# Nanobody design against a Pseudomonas DUF3077 domain-containing protein

The target was a DUF3077 domain-containing protein from Pseudomonas: MIKPTPNPPSPRNGHLFTVSPDIQTEALLANASEDLLSISAIAADLADDVEGRSRSVALAISRMADGVYLLVERALDHIDSPNPAAPAVKA

The starting nanobody, numbered sequentially rather than by an antibody scheme, was: QVQLVESGGGLVQAGGSLRLSCAASGFTSDPKALYWYRQAPGKEREWVAAIVPSSGTTEYADSVKGRFTISRDNAKNTVYLQMNSLKPEDTAVYYCYVKQGGKYWGQGTQVTVSA

Co-folded model of the target and the binder:
Amino acid sequence: MIKPTPNPPSPRNGHLFTVSPDIQTEALLANASEDLLSISAIAADLADDVEGRSRSVALAISRMADGVYLLVERALDHIDSPNPAAPAVKA
Amino acid sequence: QVQLVESGGGLVQAGGSLRLSCAASGFTSDPKALYWYRQAPGKEREWVAAIVPSSGTTEYADSVKGRFTISRDNAKNTVYLQMNSLKPEDTAVYYCYVKQGGKYWGQGTQVTVSA
């Protein structure tokens, strides 16, 4: 099976002007996704160490990070797999 | 070995309801998020809804917001999609999806909404 060729990984530094904006966007979103996982986990850990309103705030931060994480991952899946009819149907 | 199995699809009249299930098994740890996608004939697969089971956080596509509800039974590692007020444009194969070390798709369940 020949997969579509998304923008190939260009040699760094030698072809900056030929790098697809989608590759840069994918890298930025991947980094954001990792940071959101960390924020969610740190806030959840903080919630376990505090009480009352501070705990409610920490849980809210964790839930907000989860929400943004879902949006970022959706965007990544769209960029990373531009053909969503891929093999799930063909088993 | 990871498996995602959808069920609950079928034929229903416009205005009706269906509840889809996605049973997940074989993961070594609970997935961070579970997603529902759908693909209508001749269209690209589109995102429908997502949930983070640990916090209960959900997100919905604008086209289904207010009509569809995603939920999880944490004890059974099962995710549901309650679909109310169904329209013919909701006709599609519905897939559940998990990204955890890899990309895992179910086989899909057909939903057909007749006018």

All structures and binding outcomes described here were computed, and none was measured.

## CDR1 and CDR2 around target D66 and L70

Step 1 made the changes K32D+I51V, which were predicted to destabilize the complex severely. In CDR1, K32 had rested against target L37 and Y69, hydrogen-bonded to target S40 and formed a salt bridge with target D66, while I51 in CDR2 only grazed target L70. The variant could not be placed reliably. Turning an attractive charge pair into a repulsive one was the likeliest cause, although the two changes were not separated. The starting design remained the running best.

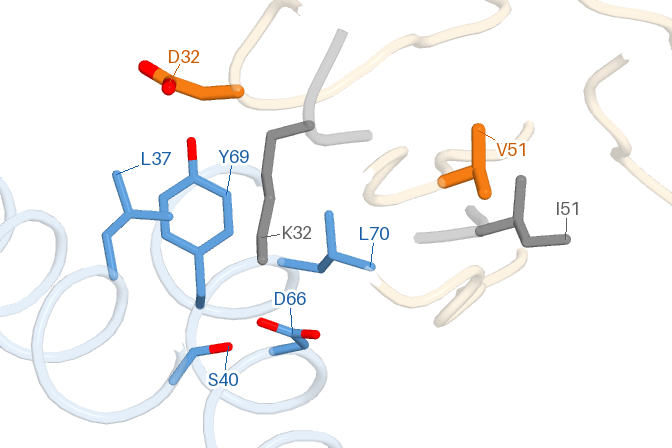
K32D+I51V near target L37, S40, D66, Y69 and L70, with old side chains in gray, new ones in orange and target residues in blue. Dashes in these pictures mark polar contacts in a single prediction; the discussion ignores those that don't recur across predictions.

Step 2 tried V52L+T57V in CDR2, and the predicted complex was far less stable. Binder V52 had packed against target D66 and L70, and binder T57 against D66. No dependable binding mode emerged afterward. The longer leucine might have crowded the interface, or the threonine hydroxyl might have been missed; this pair alone could not distinguish the two.

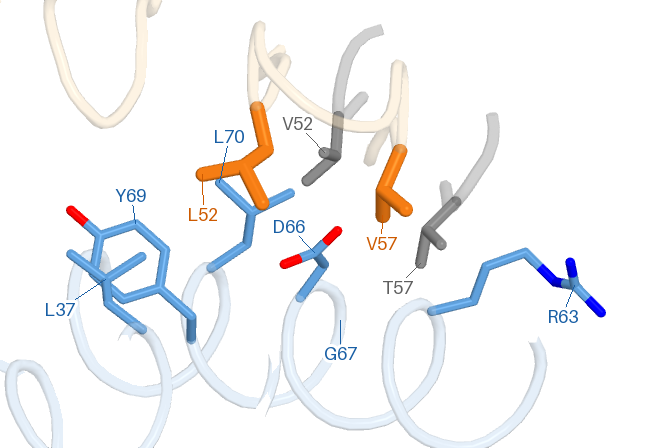
V52L+T57V with target L37, R63, D66, G67, Y69 and L70.

In step 3, T57I left predicted stability about the same. Isoleucine kept the contact with target D66 and also reached target R63. The threonine hydroxyl therefore seemed dispensable, but the added packing brought no clear benefit, and the change was not kept.

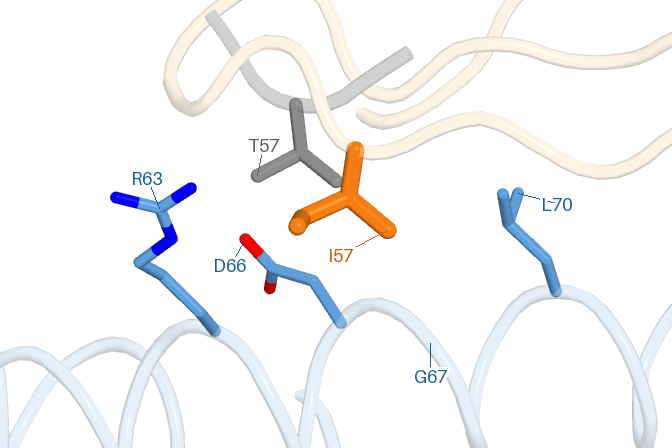
T57I beside target R63, D66, G67 and L70.

A50L, the CDR2 change of step 4, was predicted to destabilize the complex strongly. The alanine methyl group had lain against target L70, and with leucine the binder had no convincing placement. A hydrophobic neighbor does not always invite a larger hydrophobic residue: here alanine probably filled the available space already.

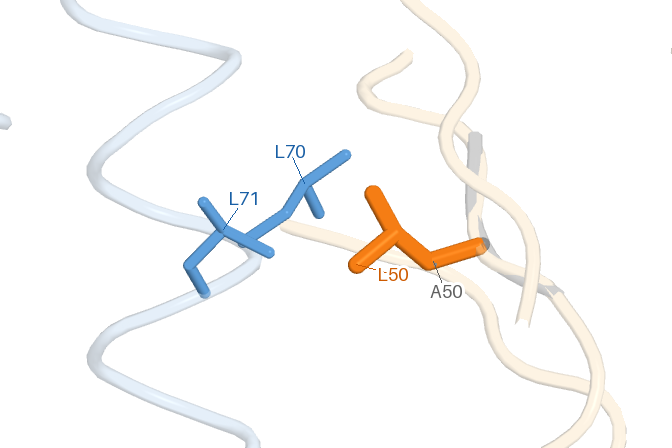
A50L laid onto the earlier design's pose, with target L70 and L71.

Step 5 introduced V52T, and predicted stability fell sharply. Valine's packing against target D66 and L70 gave way to an uncertain arrangement. Threonine has nearly the shape of valine but replaces a methyl group with a hydroxyl, so the result suggested that the surface next to target L70 needed a nonpolar partner.

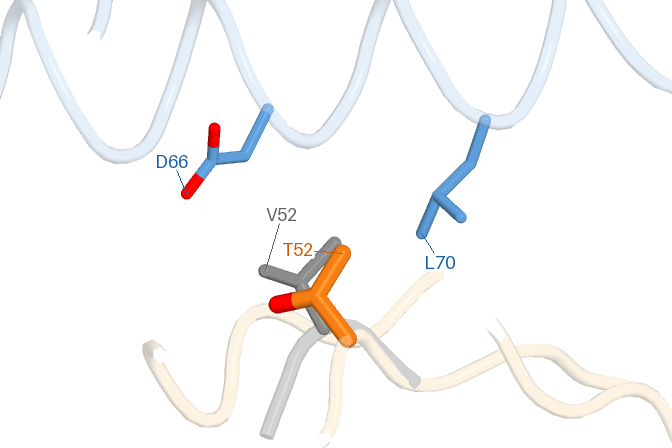
V52T next to target D66 and L70.

Step 6, V52N, was also predicted to destabilize the complex greatly. No trustworthy structure showed what became of the contacts with target D66 and L70. Asparagine is polar and lacks valine's branch near the backbone, so it plausibly lost both the shape and the hydrophobic surface that suited this spot.

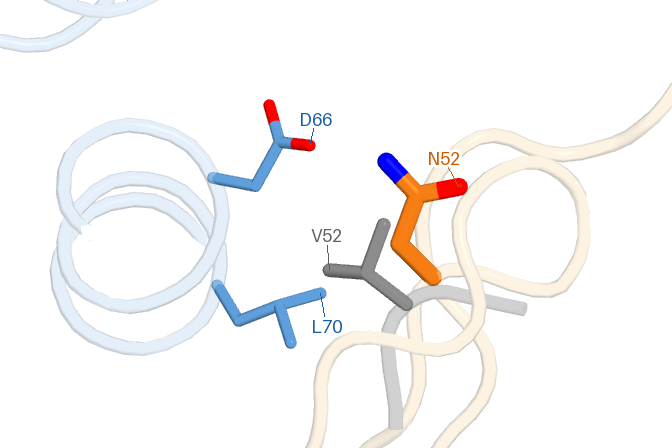
V52N with target D66 and L70.

## The three CDRs along the target's acidic residues

Step 7 made the CDR3 change K99R, with a large predicted loss of stability. Binder K99 had formed a salt bridge with target E73, whereas the arginine variant found no reliable pose. Because the charge was preserved, the known contact did not explain the result. Arginine's broader, flat head may have fitted poorly.

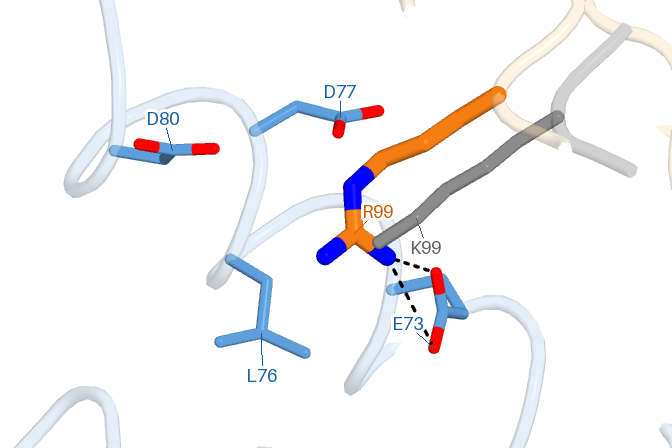
K99R near target E73, L76, D77 and D80.

In step 8, S55E in CDR2 was predicted to destabilize the complex severely. Serine had hydrogen-bonded to target D66, and the variant's contacts could not be assigned. Glutamate normally cannot donate that bond, and it would bring both extra length and a negative charge toward the target's carboxylate.

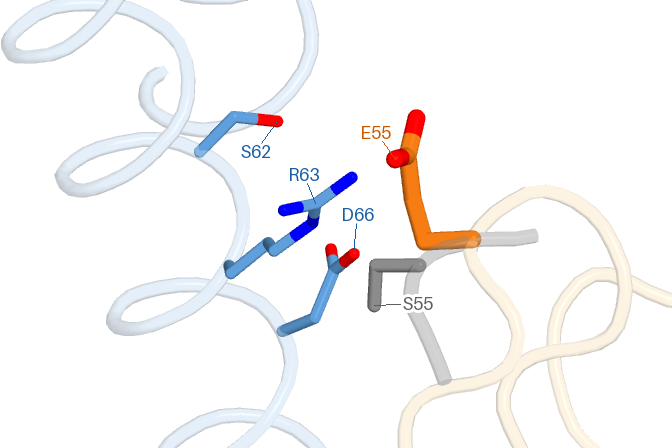
S55E beside target S62, R63 and D66.

Step 9 placed A33F in CDR1, making the modelled complex far less stable. Alanine had only brushed target Y69 and L70, and with phenylalanine no credible arrangement remained. A light contact need not signal an empty pocket, and the ring probably needed more room than existed.

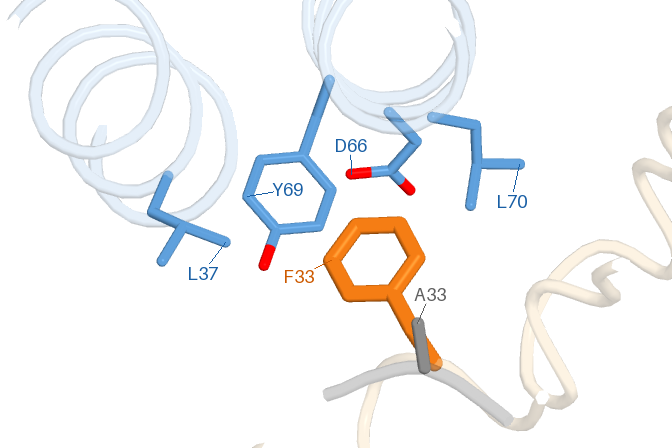
A33F among target L37, D66, Y69 and L70.

S54K+K99Y, in step 10, was predicted to destabilize the complex greatly. Binder S54 in CDR2 had no lasting contact with the target, while binder K99 had paired with target E73. The variant's position was uncertain. Loss of that salt bridge was a reasonable explanation, and both replacements at 99 were consistent with a need for lysine's shape as well as its charge, but S54K could have contributed.

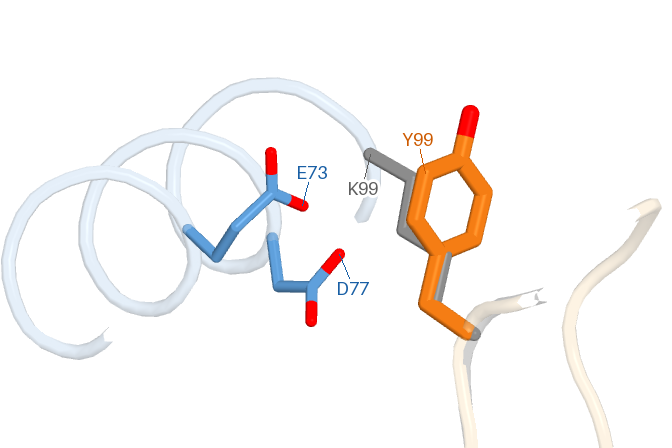
K99Y laid onto the earlier design's pose, with target E73 and D77.

Step 11 tested S55D, which was predicted to be strongly destabilizing. The serine hydroxyl that had bonded to target D66 was gone, and the binder could not be placed with confidence. Since the shorter aspartate fared like glutamate, length was a less likely explanation than charge repulsion or the missing hydrogen-bond donor. The running best was still the starting design.

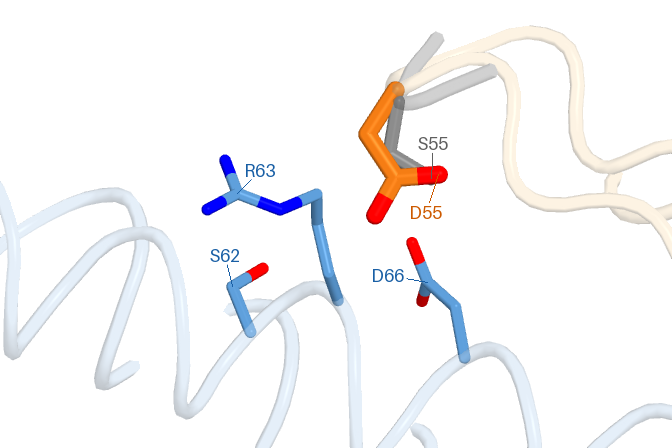
S55D laid onto the earlier design's pose, with target S62, R63 and D66.

Step 12 made the CDR3 change Y97G, which was predicted to stabilize the complex. Tyrosine had packed against target D77 and hydrogen-bonded to it, whereas glycine made no steady contact. The binder shifted: its E59 gained a salt bridge with target R74, its Y60 gained a backbone hydrogen bond to the same arginine, and its K103 paired with target D77. Binder Y35 lost its packing against target L70. The benefit seemed to come from this repositioning, and the Y97G design became the running best.

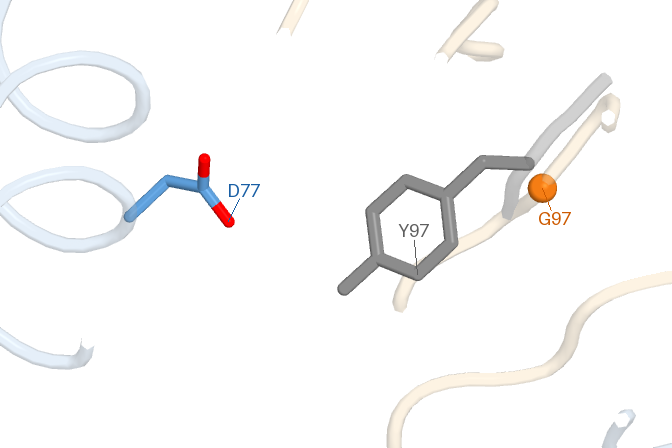
Y97G opposite target D77.

## CDR2 between target R63 and L70

Step 13 added A50Y+T57W to the running best, and the predicted complex became far less stable. The contacts of binder A50 with target L70 and binder T57 with target D66 gave way to an unresolved binding mode. Two large rings probably overfilled the space. That agreed with A50L, though neither change could be blamed alone.

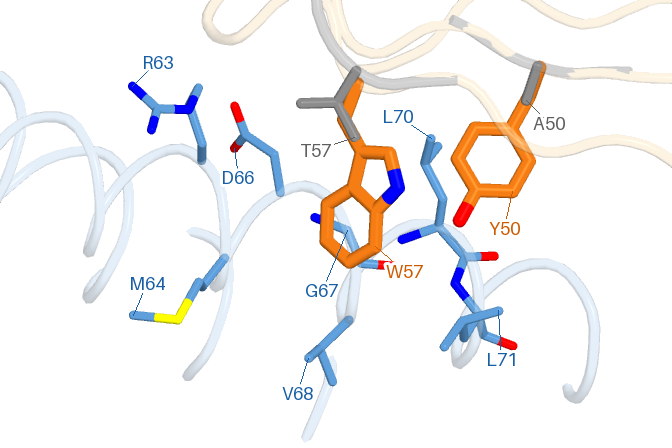
A50Y+T57W laid onto the earlier design's pose, with target R63, M64, D66, G67, V68, L70 and L71.

Step 14 repeated T57I, now alongside G97, with essentially no effect on predicted stability. Isoleucine again touched target R63 as well as D66, and framework residue W47 gained packing against target D77. Additional contacts once more did not amount to an improvement, so the running best kept threonine.

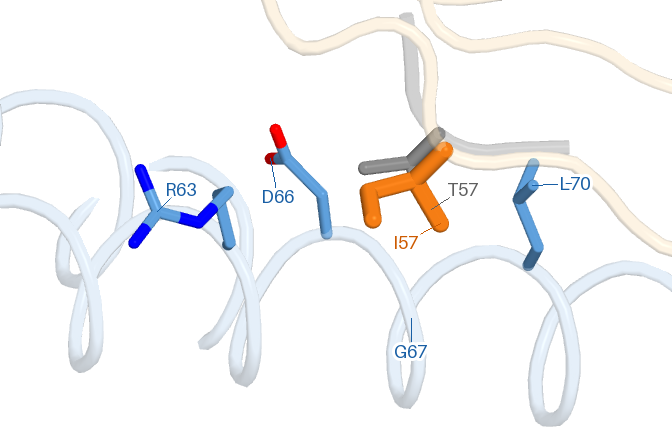
T57I with target R63, D66, G67 and L70.

In step 15, D30G+V52L was predicted to destabilize the complex severely. Binder D30 in CDR1 had made no persistent target contact, while V52 had packed against target D66 and L70. No reliable pose remained. Both pairs containing V52L had now fared badly, which pointed toward a size or shape limit at 52, although glycine might also have loosened CDR1.

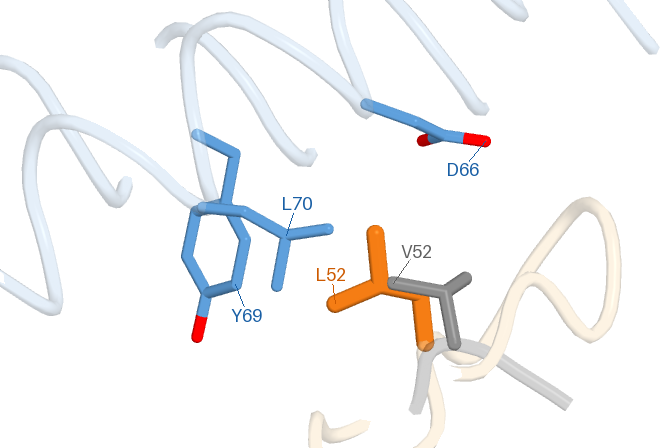
V52L near target D66, Y69 and L70.

Step 16 applied T57V alone, and it was predicted to stabilize the complex. Valine retained the contact with target D66 and added one with target R63. Binder S55 gained a backbone hydrogen bond to that arginine, and binder W47 packed against target D77. Isoleucine had made similar packing contacts without the new hydrogen bond, so the smaller valine may have let the loop settle better. The result also cast further suspicion on V52L in step 2. The running best now carried T57V+Y97G.

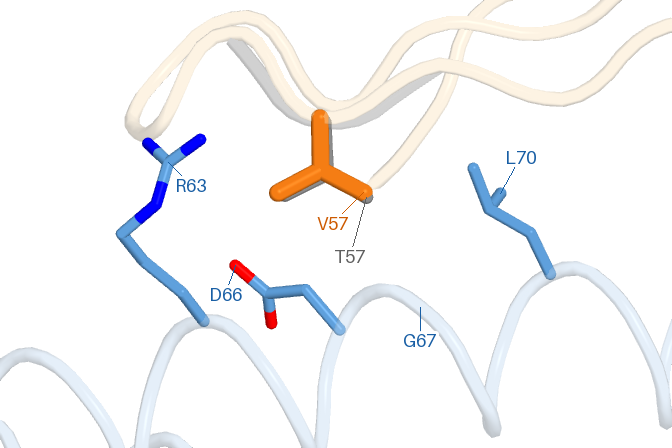
T57V beside target R63, D66, G67 and L70.

## The target's helical face from D66 to D77

Step 17 combined Y35A+G97Y, and the predicted complex grew more stable. Y35 in CDR1 had only skimmed target Y69, L70 and E73, and alanine made no steady contact. The restored Y97 again packed against target D77 and hydrogen-bonded to it, and binder K99 gained a salt bridge with that aspartate. The framework gave up its own contacts with target D77, namely packing by Y37 and W47 and a salt bridge from R45.

Removing Y97 had helped earlier, yet restoring it with Y35A helped now. Perhaps the two tyrosines had hindered each other, and trimming 35 let Y97 sit better, but neither change was tested alone in this background. Both were carried into the running best.

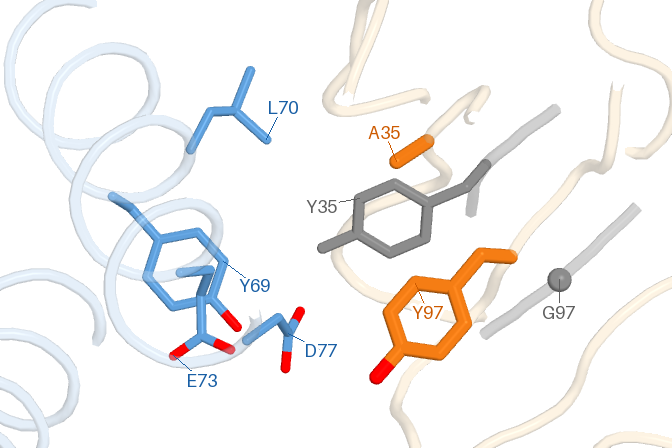
Y35A+G97Y with target Y69, L70, E73 and D77.

V52K, in step 18, was predicted to destabilize the complex strongly. Lysine kept valine's packing against target D66 and L70, reached target Y69 and formed a salt bridge with D66. Binder E59 also gained packing against target G67, and binder K103 paired with target D77. However, binder K32 lost its salt bridge with target D66, and binder K99 lost its bridge with target D77. The new lysine apparently competed with K32 while placing a charge where a compact nonpolar group fitted best. The change was discarded.

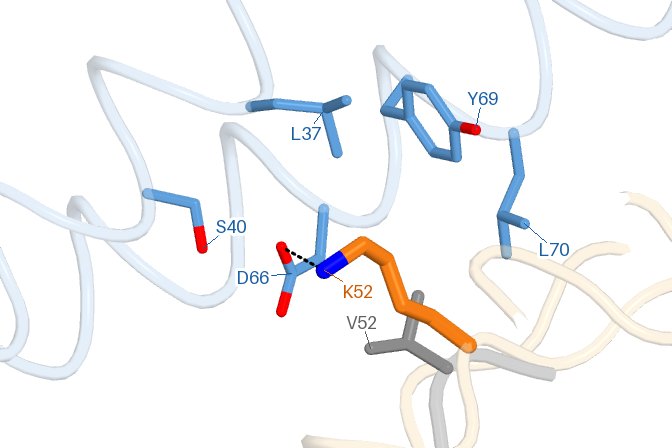
V52K among target L37, S40, D66, Y69 and L70.

## The whole interface

The best design overall came from step 17. With position 97 back to tyrosine, it differed from the start only by Y35A+T57V. Its complex was predicted to be far more stable than the starting one, although the modelled interface was only moderately confident.

Its sequence was: QVQLVESGGGLVQAGGSLRLSCAASGFTSDPKALAWYRQAPGKEREWVAAIVPSSGVTEYADSVKGRFTISRDNAKNTVYLQMNSLKPEDTAVYYCYVKQGGKYWGQGTQVTVSA

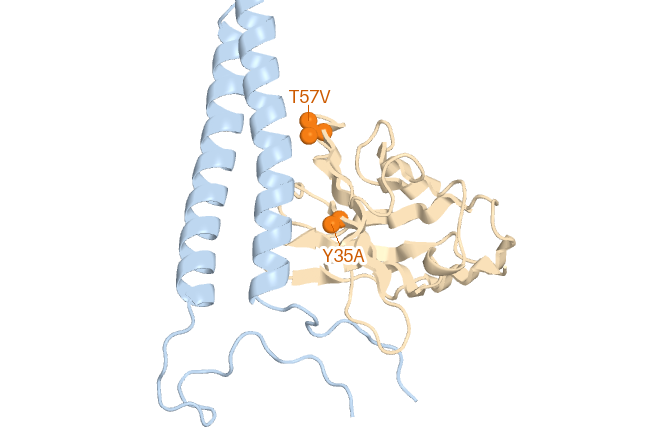
The final complex, with the target in pale blue, the binder in pale orange and the side chains changed by Y35A+T57V as orange spheres.

The predictions favored small, nonpolar binder residues around target L70: alanine at 50 and valine at 52, with alanine retained nearby at 33. At 57, valine against target R63 and D66 was preferred, while isoleucine merely matched threonine.

Around that patch, the favored design met the target's acids with lysines and hydroxyl groups. Binder K32 and S55 engaged target D66, binder K99 bridged target E73 and D77, and binder Y97, with alanine at 35, bonded to target D77. Further contacts came from positions that were never varied: binder K103 with target D80, E59 with target L70 and L71, W47 with target R74, and R45 with target S81 and P84.

The predictions argued against bulk at 33 or 50, polar or longer residues at 52, acids at 55 and probably 32, and even the conservative exchange of K99 for arginine. They favored a close fit of compact side chains at the center, with the surrounding salt bridges and hydrogen bonds kept intact.